Nanobody variants against a bacterial plasmid stabilization system protein

Target, a bacterial plasmid stabilization system protein: MEYSIAKEASQDLDEILDYFLVRNINAGSRFIREFNKKCQNIAQFPNIGRSYPKFDPRLRGIRLDSYIIFYRVFEDSIVIVRVVSGYRDLSSIFADVDDE

Starting nanobody, numbered sequentially along the chain: QVQLQESGGGLVQPGSSLRLSCAASGFLFDFYAMHWVRQAPGKGPEWVSIINVVGDITNYATSVKGRFSISRDNPSKTLYLQMNSLRPEDSAVYYCARGDKYGFTGSPSLDDVDYRGQGTQVTVSS

Co-folded model of the target and the binder:
């Protein structure tokens, strides 16, 4: 199954990397390697992450360090939608339903 | 400034092998997917291959699958293309190109790549 990375997830990764590059460039590189490995696992086993049906029936999440990789599972594809700290309030991240 | 410099092209006979290299500088090479693109004389550019940031996921155009192998060495900021069983239709200028940051996003197209180098000529003729 193929996956893609949404713009918001790329922006999340930019912010995470900016944090690492100021403090530990090798940690930033390792984080991106582990992120890609998690994405491969999601592509092989789309239901591996915890379901979050309160926000979206297709939404799942899997941990990477102190972060959660959120993704949506579609019939033929997966979209990585956010990468956020596990301490954040999920309602603030996914509060906006379809406001066009 | 983003710089990509290809090398390793040449004139070879059909069935030969070549290894192309691409030296990258001016950007965080480790965080970008990378591509090879080729352009034969009088034709539009053709996507050849992609490799993700880690180097463990690759994909190829149908015309080169099984014969070409893309790889990268992040410490040396270098992208490679191993070309085996070369055919006359592989003759082209080969370019490396910078792709998406953090990974690749499905089937790539030439409109999805960012920046190319000067290219290296590969000519396969008897």
């Amino acid at each position: 199954m193929e996956y893609s990375i949404a713009k918001e997830a790329s922006q999340d990764l930019d912010e995470i990397l900016d944090y690492f590059l100021v403090r530990n460039i090798n940690a930033g590189s390792r984080f991106i390697r582990e992120f890609n490995k998690k994405c491969q696992n999601i592509a092989q086993f789309p239901n591996i992450g915890r379901s979050y049906p309160k926000f979206d029936p297709r939404l799942r999440g899997i941990r990477l360090d102190s972060y959660i990789i959120f993704y949506r599972v579609f019939e033929d594809s997966i979209v990585i939608v956010r990468v956020v700290s596990g301490y954040r309030d999920l309602s603030s991240i996914f509060a906006d339903v379809d406001d066009e | 400034q983003v710089q990509l410099q290809e090398s390793g092209g040449g004139l070879v006979q059909p069935g030969s092998s070549l290894r192309l290299s691409c030296a990258a500088s001016g950007f965080l090479f480790d965080f970008y997917a990378m591509h090879w693109v080729r352009q034969a004389p009088g034709k539009g550019p053709e996507w050849v291959s992609i490799i993700n940031v880690v180097g463990d996921i690759t994909n190829y155009a149908t015309s080169v699958k099984g014969r070409f192998s893309i790889s990268r060495d992040n410490p040396s900021k270098t992208l490679y293309l191993q070309m085996n069983s070369l055919r006359p239709e592989d003759s082209a200028v080969y370019y490396c190109a910078r792709g998406d940051k953090y990974g690749f996003t499905g089937s790539p197209s030439l409109d999805d790549v960012d920046y190319r180098g000067q290219g290296t000529q590969v000519t396969v003729s008897s």

All structures and binding outcomes here are computed predictions, not measurements.

1. Changing the binder's Asp56 to Arg in CDR2 and Ser107 to His in CDR3 is predicted to impair binding. One edit reverses a charge and the other adds a ring, but neither this variant nor the starting design has a reliable placement on the target, so contacts cannot explain the loss. The starting design remains the baseline.

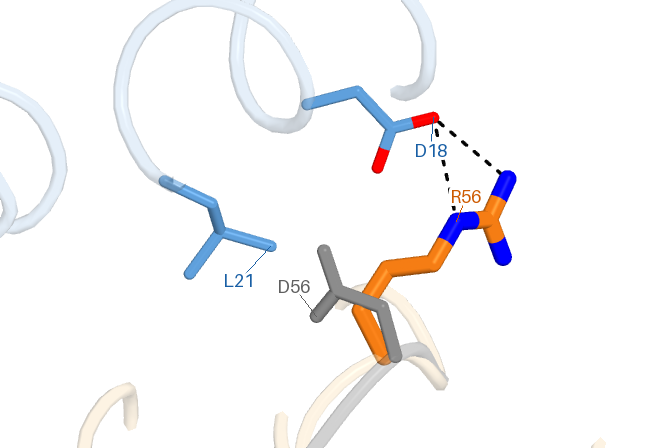
Asp56 to Arg near target Asp18 and Leu21, with the old binder overlaid on the new pose, the old side chain gray, the new one orange and target residues blue. These views use one predicted model apiece and draw its polar contacts as dashes; only those that persist from model to model count as bonds in the text.

2. Asn52 to Gln in CDR2 leaves predicted affinity about the same. The side chain keeps its amide and grows by one carbon, and the binder's position stays uncertain. The edit is not kept.

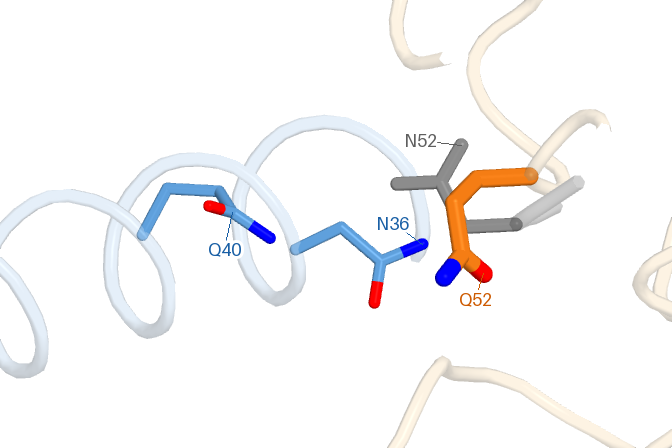
Asn52 to Gln, with target Asn36 and Gln40.

3. With Phe31 to Ser in CDR1, predicted affinity falls. Losing the aromatic ring may remove a useful hydrophobic surface, though neither design is placed well enough to show this. Phe31 stays.

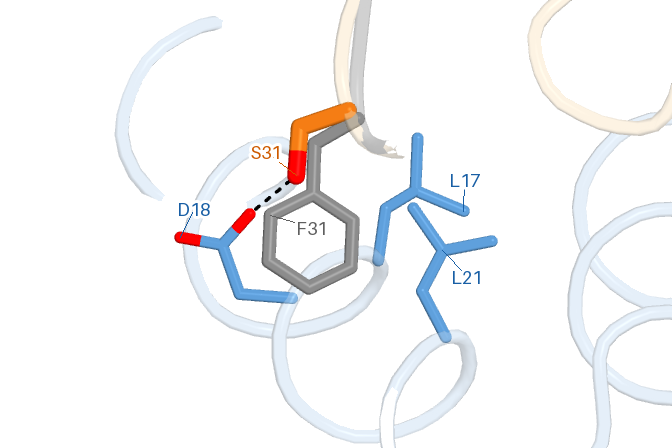
Phe31 to Ser near target Leu17, Asp18 and Leu21, with the old binder overlaid on the new pose.

4. Tyr102 to Thr and Ser107 to Gln, both in CDR3, are predicted to impair binding. They remove a large ring and lengthen a polar side chain, but with no dependable interface the cause is unclear. Both are dropped.

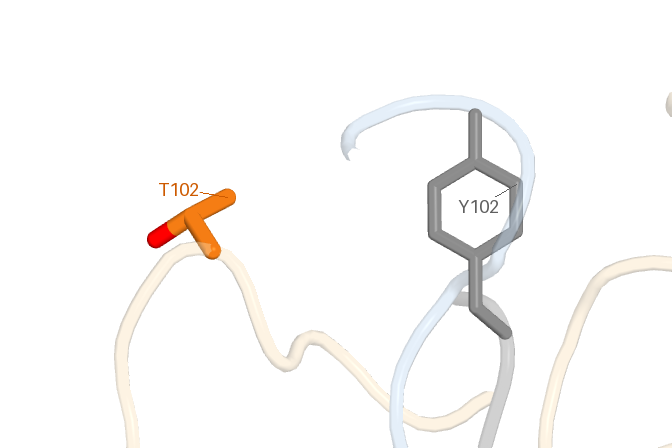
Tyr102 to Thr, with the old binder overlaid on the new pose.

5. Pairing Tyr102 to Phe with Thr105 to Asp lowers predicted affinity. CDR3 loses the tyrosine hydroxyl and gains a negative charge. The modelled complex is still too uncertain to say which matters, and the baseline stands.

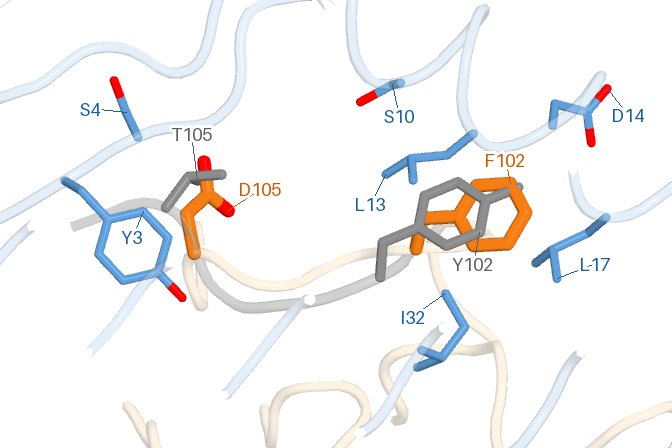
Tyr102 to Phe and Thr105 to Asp, with target residues including Tyr3, Asp14 and Leu17.

6. With Gly106 to Val and Ser107 to Arg in CDR3, predicted affinity rises sharply. The binder now takes a defined position on the target, although neither new side chain holds a consistent contact with it. The effect may be indirect, perhaps through the shape of the loop, since valine restricts the backbone more than glycine does. This variant becomes the baseline.

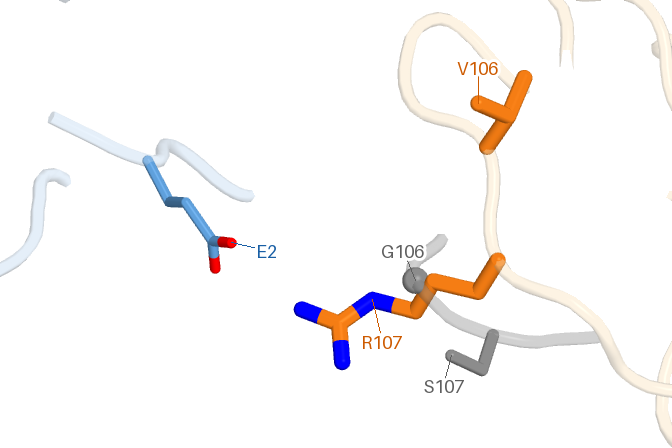
Gly106 to Val and Ser107 to Arg near target Glu2, with the old binder overlaid on the new pose.

7. Tyr102 to Ile with Asp112 to Gly is predicted to impair binding severely. In the baseline, Tyr102 lies against target Ser10, Leu13, Asp14, Leu17 and Ile32, all in helices, and hydrogen-bonds to the side chain and backbone of that aspartate. Binder Asp112, also in CDR3, makes no lasting contact. The variant loses its defined placement and is discarded. Isoleucine offers neither a broad ring nor a hydroxyl, a plausible cause, though the glycine could also disturb the loop.

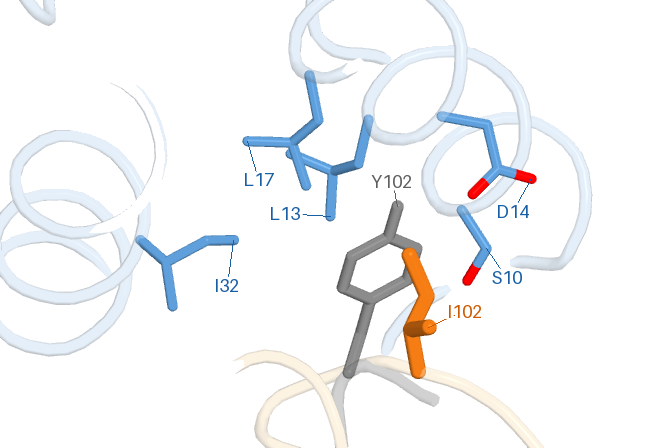
Tyr102 to Ile overlaid on the earlier pose, with target Ser10, Leu13, Asp14, Leu17 and Ile32.

8. Asp30 to Ser in CDR1 and Tyr102 to Phe together lower predicted affinity. Phenylalanine covers the same target residues as tyrosine but cannot make its hydrogen bonds to target Asp14. Ser30 only grazes target Ser29, to which Asp30 hydrogen-bonds. Binder Val54 gains packing against target Ile32, but the polar losses appear to outweigh it. Neither edit is kept.

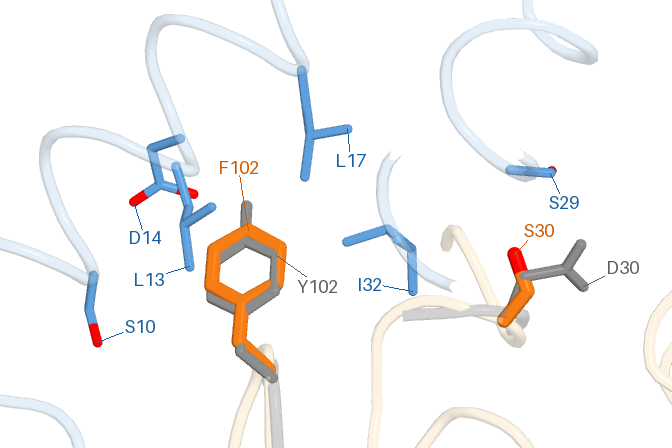
Asp30 to Ser and Tyr102 to Phe, with target residues including Asp14, Ser29 and Ile32.

9. When Val106 returns to Gly, predicted affinity falls steeply. The glycine brushes target Glu2 and Tyr3, whereas the valine has no stable contact. Elsewhere, binder Val54 and Asp56 lose their hold on target Asn36, and binder Phe104 leaves target Ile5. New contacts, from binder Ile57 to target Gln40 and from the binder's Tyr102 backbone to target Asn36, do not compensate. Arg107 alone is thus not enough, and Val106, which stays, seems to organize this version of the loop.

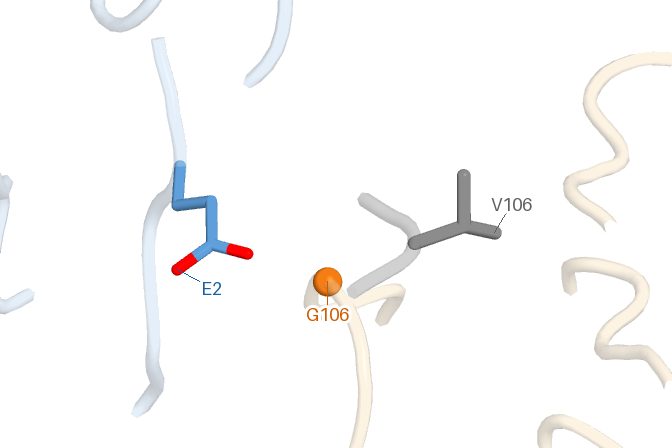
Val106 to Gly near target Glu2, with the old binder overlaid on the new pose.

10. Asp56 to Gly plus Tyr102 to Ile is predicted to impair binding. Asp56's hydrogen bonds to target Asn36 and Gln40 disappear and the binder shifts, leaving Gly56 just reaching target Tyr3 and Ile102 resting on target Leu21. Binder Leu28 picks up target Ile25, and binder Ile57 meets target Ser4 and Ile5. However, binder Val54, Lys101 and Phe104 part from target Arg33, Asp14 and Ile5, respectively. The replaced side chains probably help fix the binder's alignment, and both are retained.

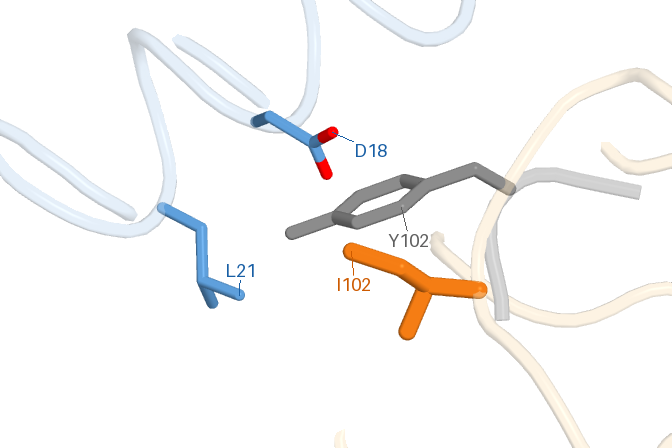
Tyr102 to Ile near target Asp18 and Leu21, with the old binder overlaid on the new pose.

11. Pro108 to Gly in CDR3 makes little difference to predicted binding. Neither residue consistently reaches the target, and the loop appears to tolerate the extra freedom. The baseline is unchanged.

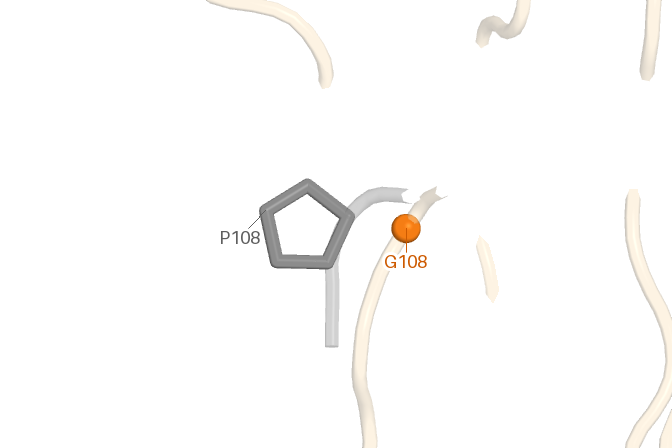
Pro108 to Gly, with no target residue close enough to draw.

12. With Gly103 to Asn, predicted affinity falls. Neither residue keeps a contact with the target, so the interface offers no direct explanation. Glycine may permit a backbone turn that positions its neighbours, Tyr102 and Phe104, and it stays.

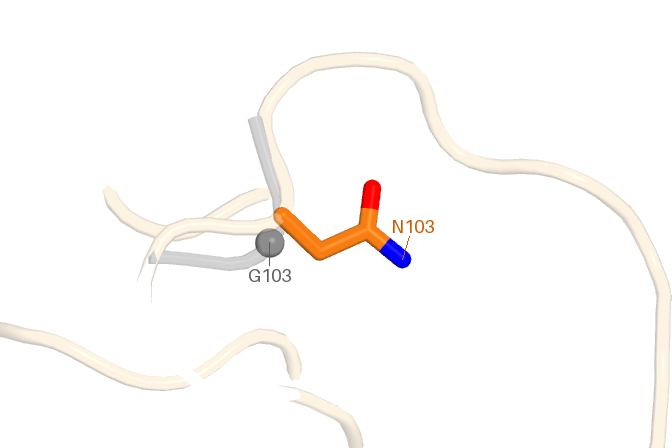
Gly103 to Asn, with no target residue close enough to draw.

13. Lys101 to Tyr in CDR3 is predicted to impair binding greatly. Lysine forms a salt bridge with target Asp14, which a neutral ring cannot replace, and the variant has no reliable placement. As a lone edit, it suggests that this charge pair anchors the interface. The baseline keeps Lys101.

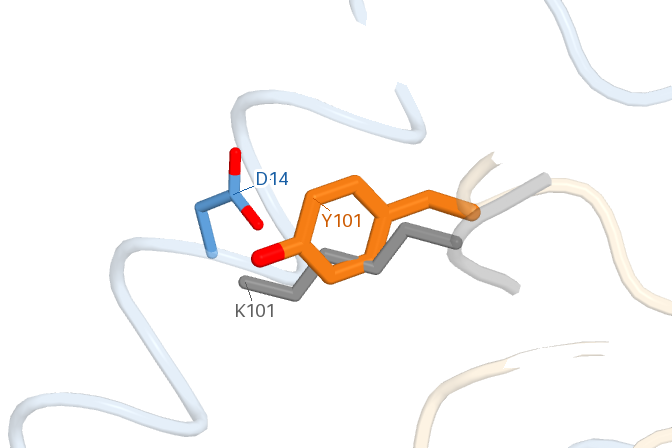
Lys101 to Tyr overlaid on the earlier pose, with target Asp14.

14. Asp30 to Thr and Thr105 to Ser bring a large fall in predicted affinity. Position 30 loses its hydrogen bond to target Ser29, and neighbouring binder Phe31 lifts off target Gly28. Ser105 still rests against target Tyr3, as the threonine does. The visible losses are in CDR1, but the missing methyl at 105 may also count. Both edits are dropped.

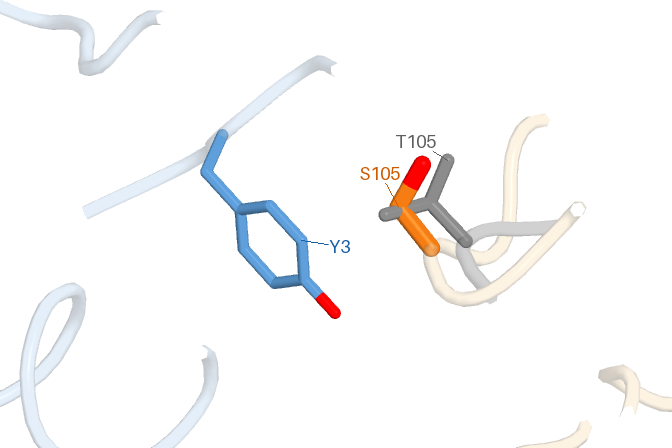
Thr105 to Ser, with target Tyr3.

15. Combining Asn52 to Asp with Lys101 to Leu is predicted to impair binding severely. Asn52 only skims target Asn36, while Lys101 pairs with target Asp14. The variant has no trustworthy placement and is set aside. Loss of the salt bridge would fit variant 13, though the added negative charge at 52 may contribute.

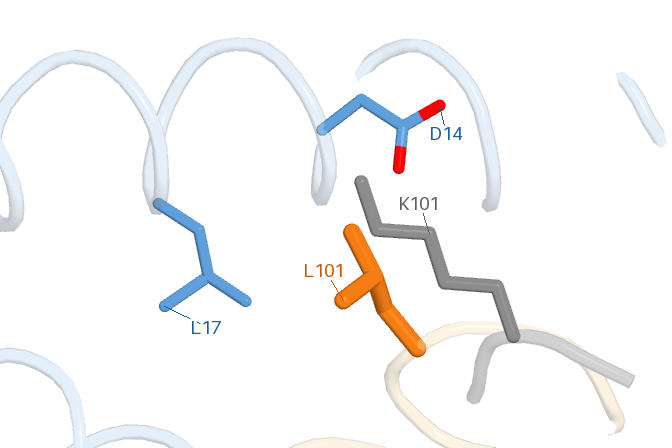
Lys101 to Leu, with target Asp14 and Leu17.

16. Leu28 to Val in CDR1 is predicted to improve binding. Either side chain makes only glancing contact with target Leu21. Binder Val54 gains packing on target Ile32, while binder Phe31 loses target Gly28. The shorter side chain may let the loops settle differently, but these same shifts occur in variants 8 and 14, respectively, so they do not explain the gain alone. Val28 joins the baseline.

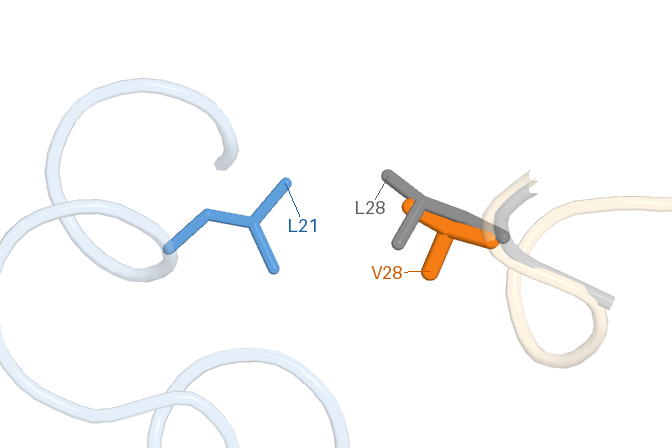
Leu28 to Val, with target Leu21.

17. With Val54 to Ile and Tyr102 to Phe, predicted affinity falls sharply. Val54 sits against target Ile32, Arg33 and Asn36, where a larger side chain may crowd the helix. Phenylalanine lacks the hydroxyl that tyrosine offers target Asp14. The variant cannot be placed with confidence, and either edit could contribute. Neither is carried forward.

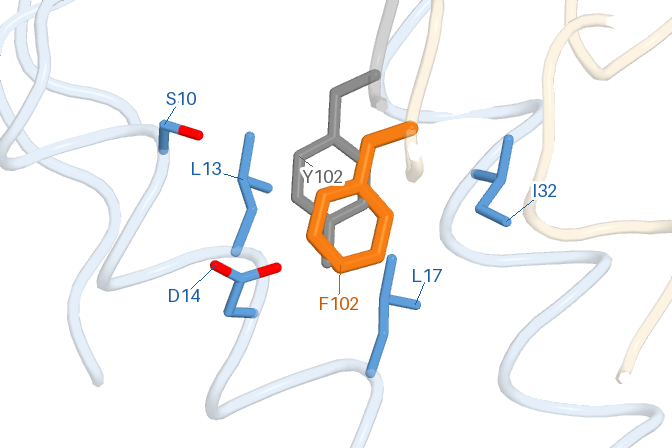
Tyr102 to Phe, with target Ser10, Leu13, Asp14, Leu17 and Ile32.

18. Val106 to Gly together with Pro108 to Gly raises predicted affinity. Neither position holds a target contact before or after, but Arg107 between them gains a hydrogen bond to the backbone of target Tyr3. Separately, on the earlier Leu28 baseline, the first edit is predicted to be very harmful and the second neutral. Glycine on both sides may free the arginine to reach the target's strand. Both edits enter the baseline.

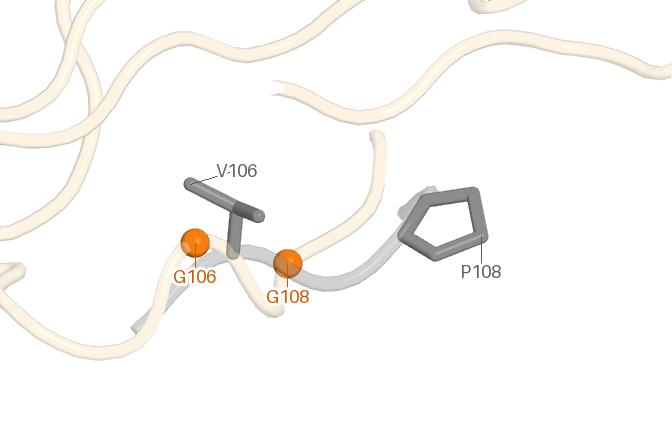
Val106 to Gly and Pro108 to Gly, with no target residue close enough to draw.

Variant 18 is the best design overall, with a confidently modelled interface and predicted binding far better than at the start. Its net edits are Leu28 to Val, Ser107 to Arg and Pro108 to Gly.

Final nanobody: QVQLQESGGGLVQPGSSLRLSCAASGFVFDFYAMHWVRQAPGKGPEWVSIINVVGDITNYATSVKGRFSISRDNPSKTLYLQMNSLRPEDSAVYYCARGDKYGFTGRGSLDDVDYRGQGTQVTVSS

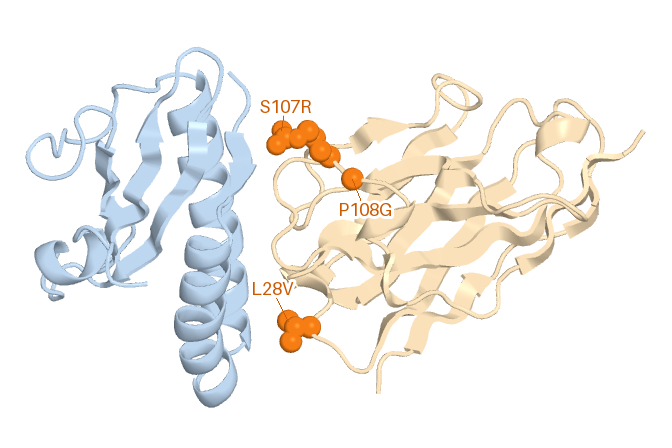
The final complex, with the target pale blue, the binder pale orange and side chains that differ from the start as orange spheres.

The predictions favor a binder that covers the hydrophobic face of the target's helices and pairs with the polar groups around it. Target Asp14 calls for a positive side chain at binder position 101 and a hydroxyl-bearing ring at 102, supplied by lysine and tyrosine. Other aromatic rings extend the cover: binder Phe31 on target Leu17, Leu21 and Ile32, and binder Phe104, never edited here, on target Ile5, Ile32, Phe35 and Asn36. Compact valines suit binder positions 28, against target Leu21, and 54, against target Ile32, Arg33 and Asn36.

Around this core, the predictions favor aspartate at binder position 30 for target Ser29, and at 56 for target Asn36 and Gln40. Binder Thr105 rests on target Tyr3, while binder Arg107 hydrogen-bonds to that residue's backbone and forms a salt bridge with target Glu2. Glycine is preferred at binder position 103, and at 106 and 108 as a pair. The predictions argue against removing the binder's charge at 101, replacing Tyr102 or Phe31, and leaving Gly106 with Pro108. They also disfavor giving up Asp30 or Asp56, though for these, as for Tyr102, the evidence comes only from paired edits.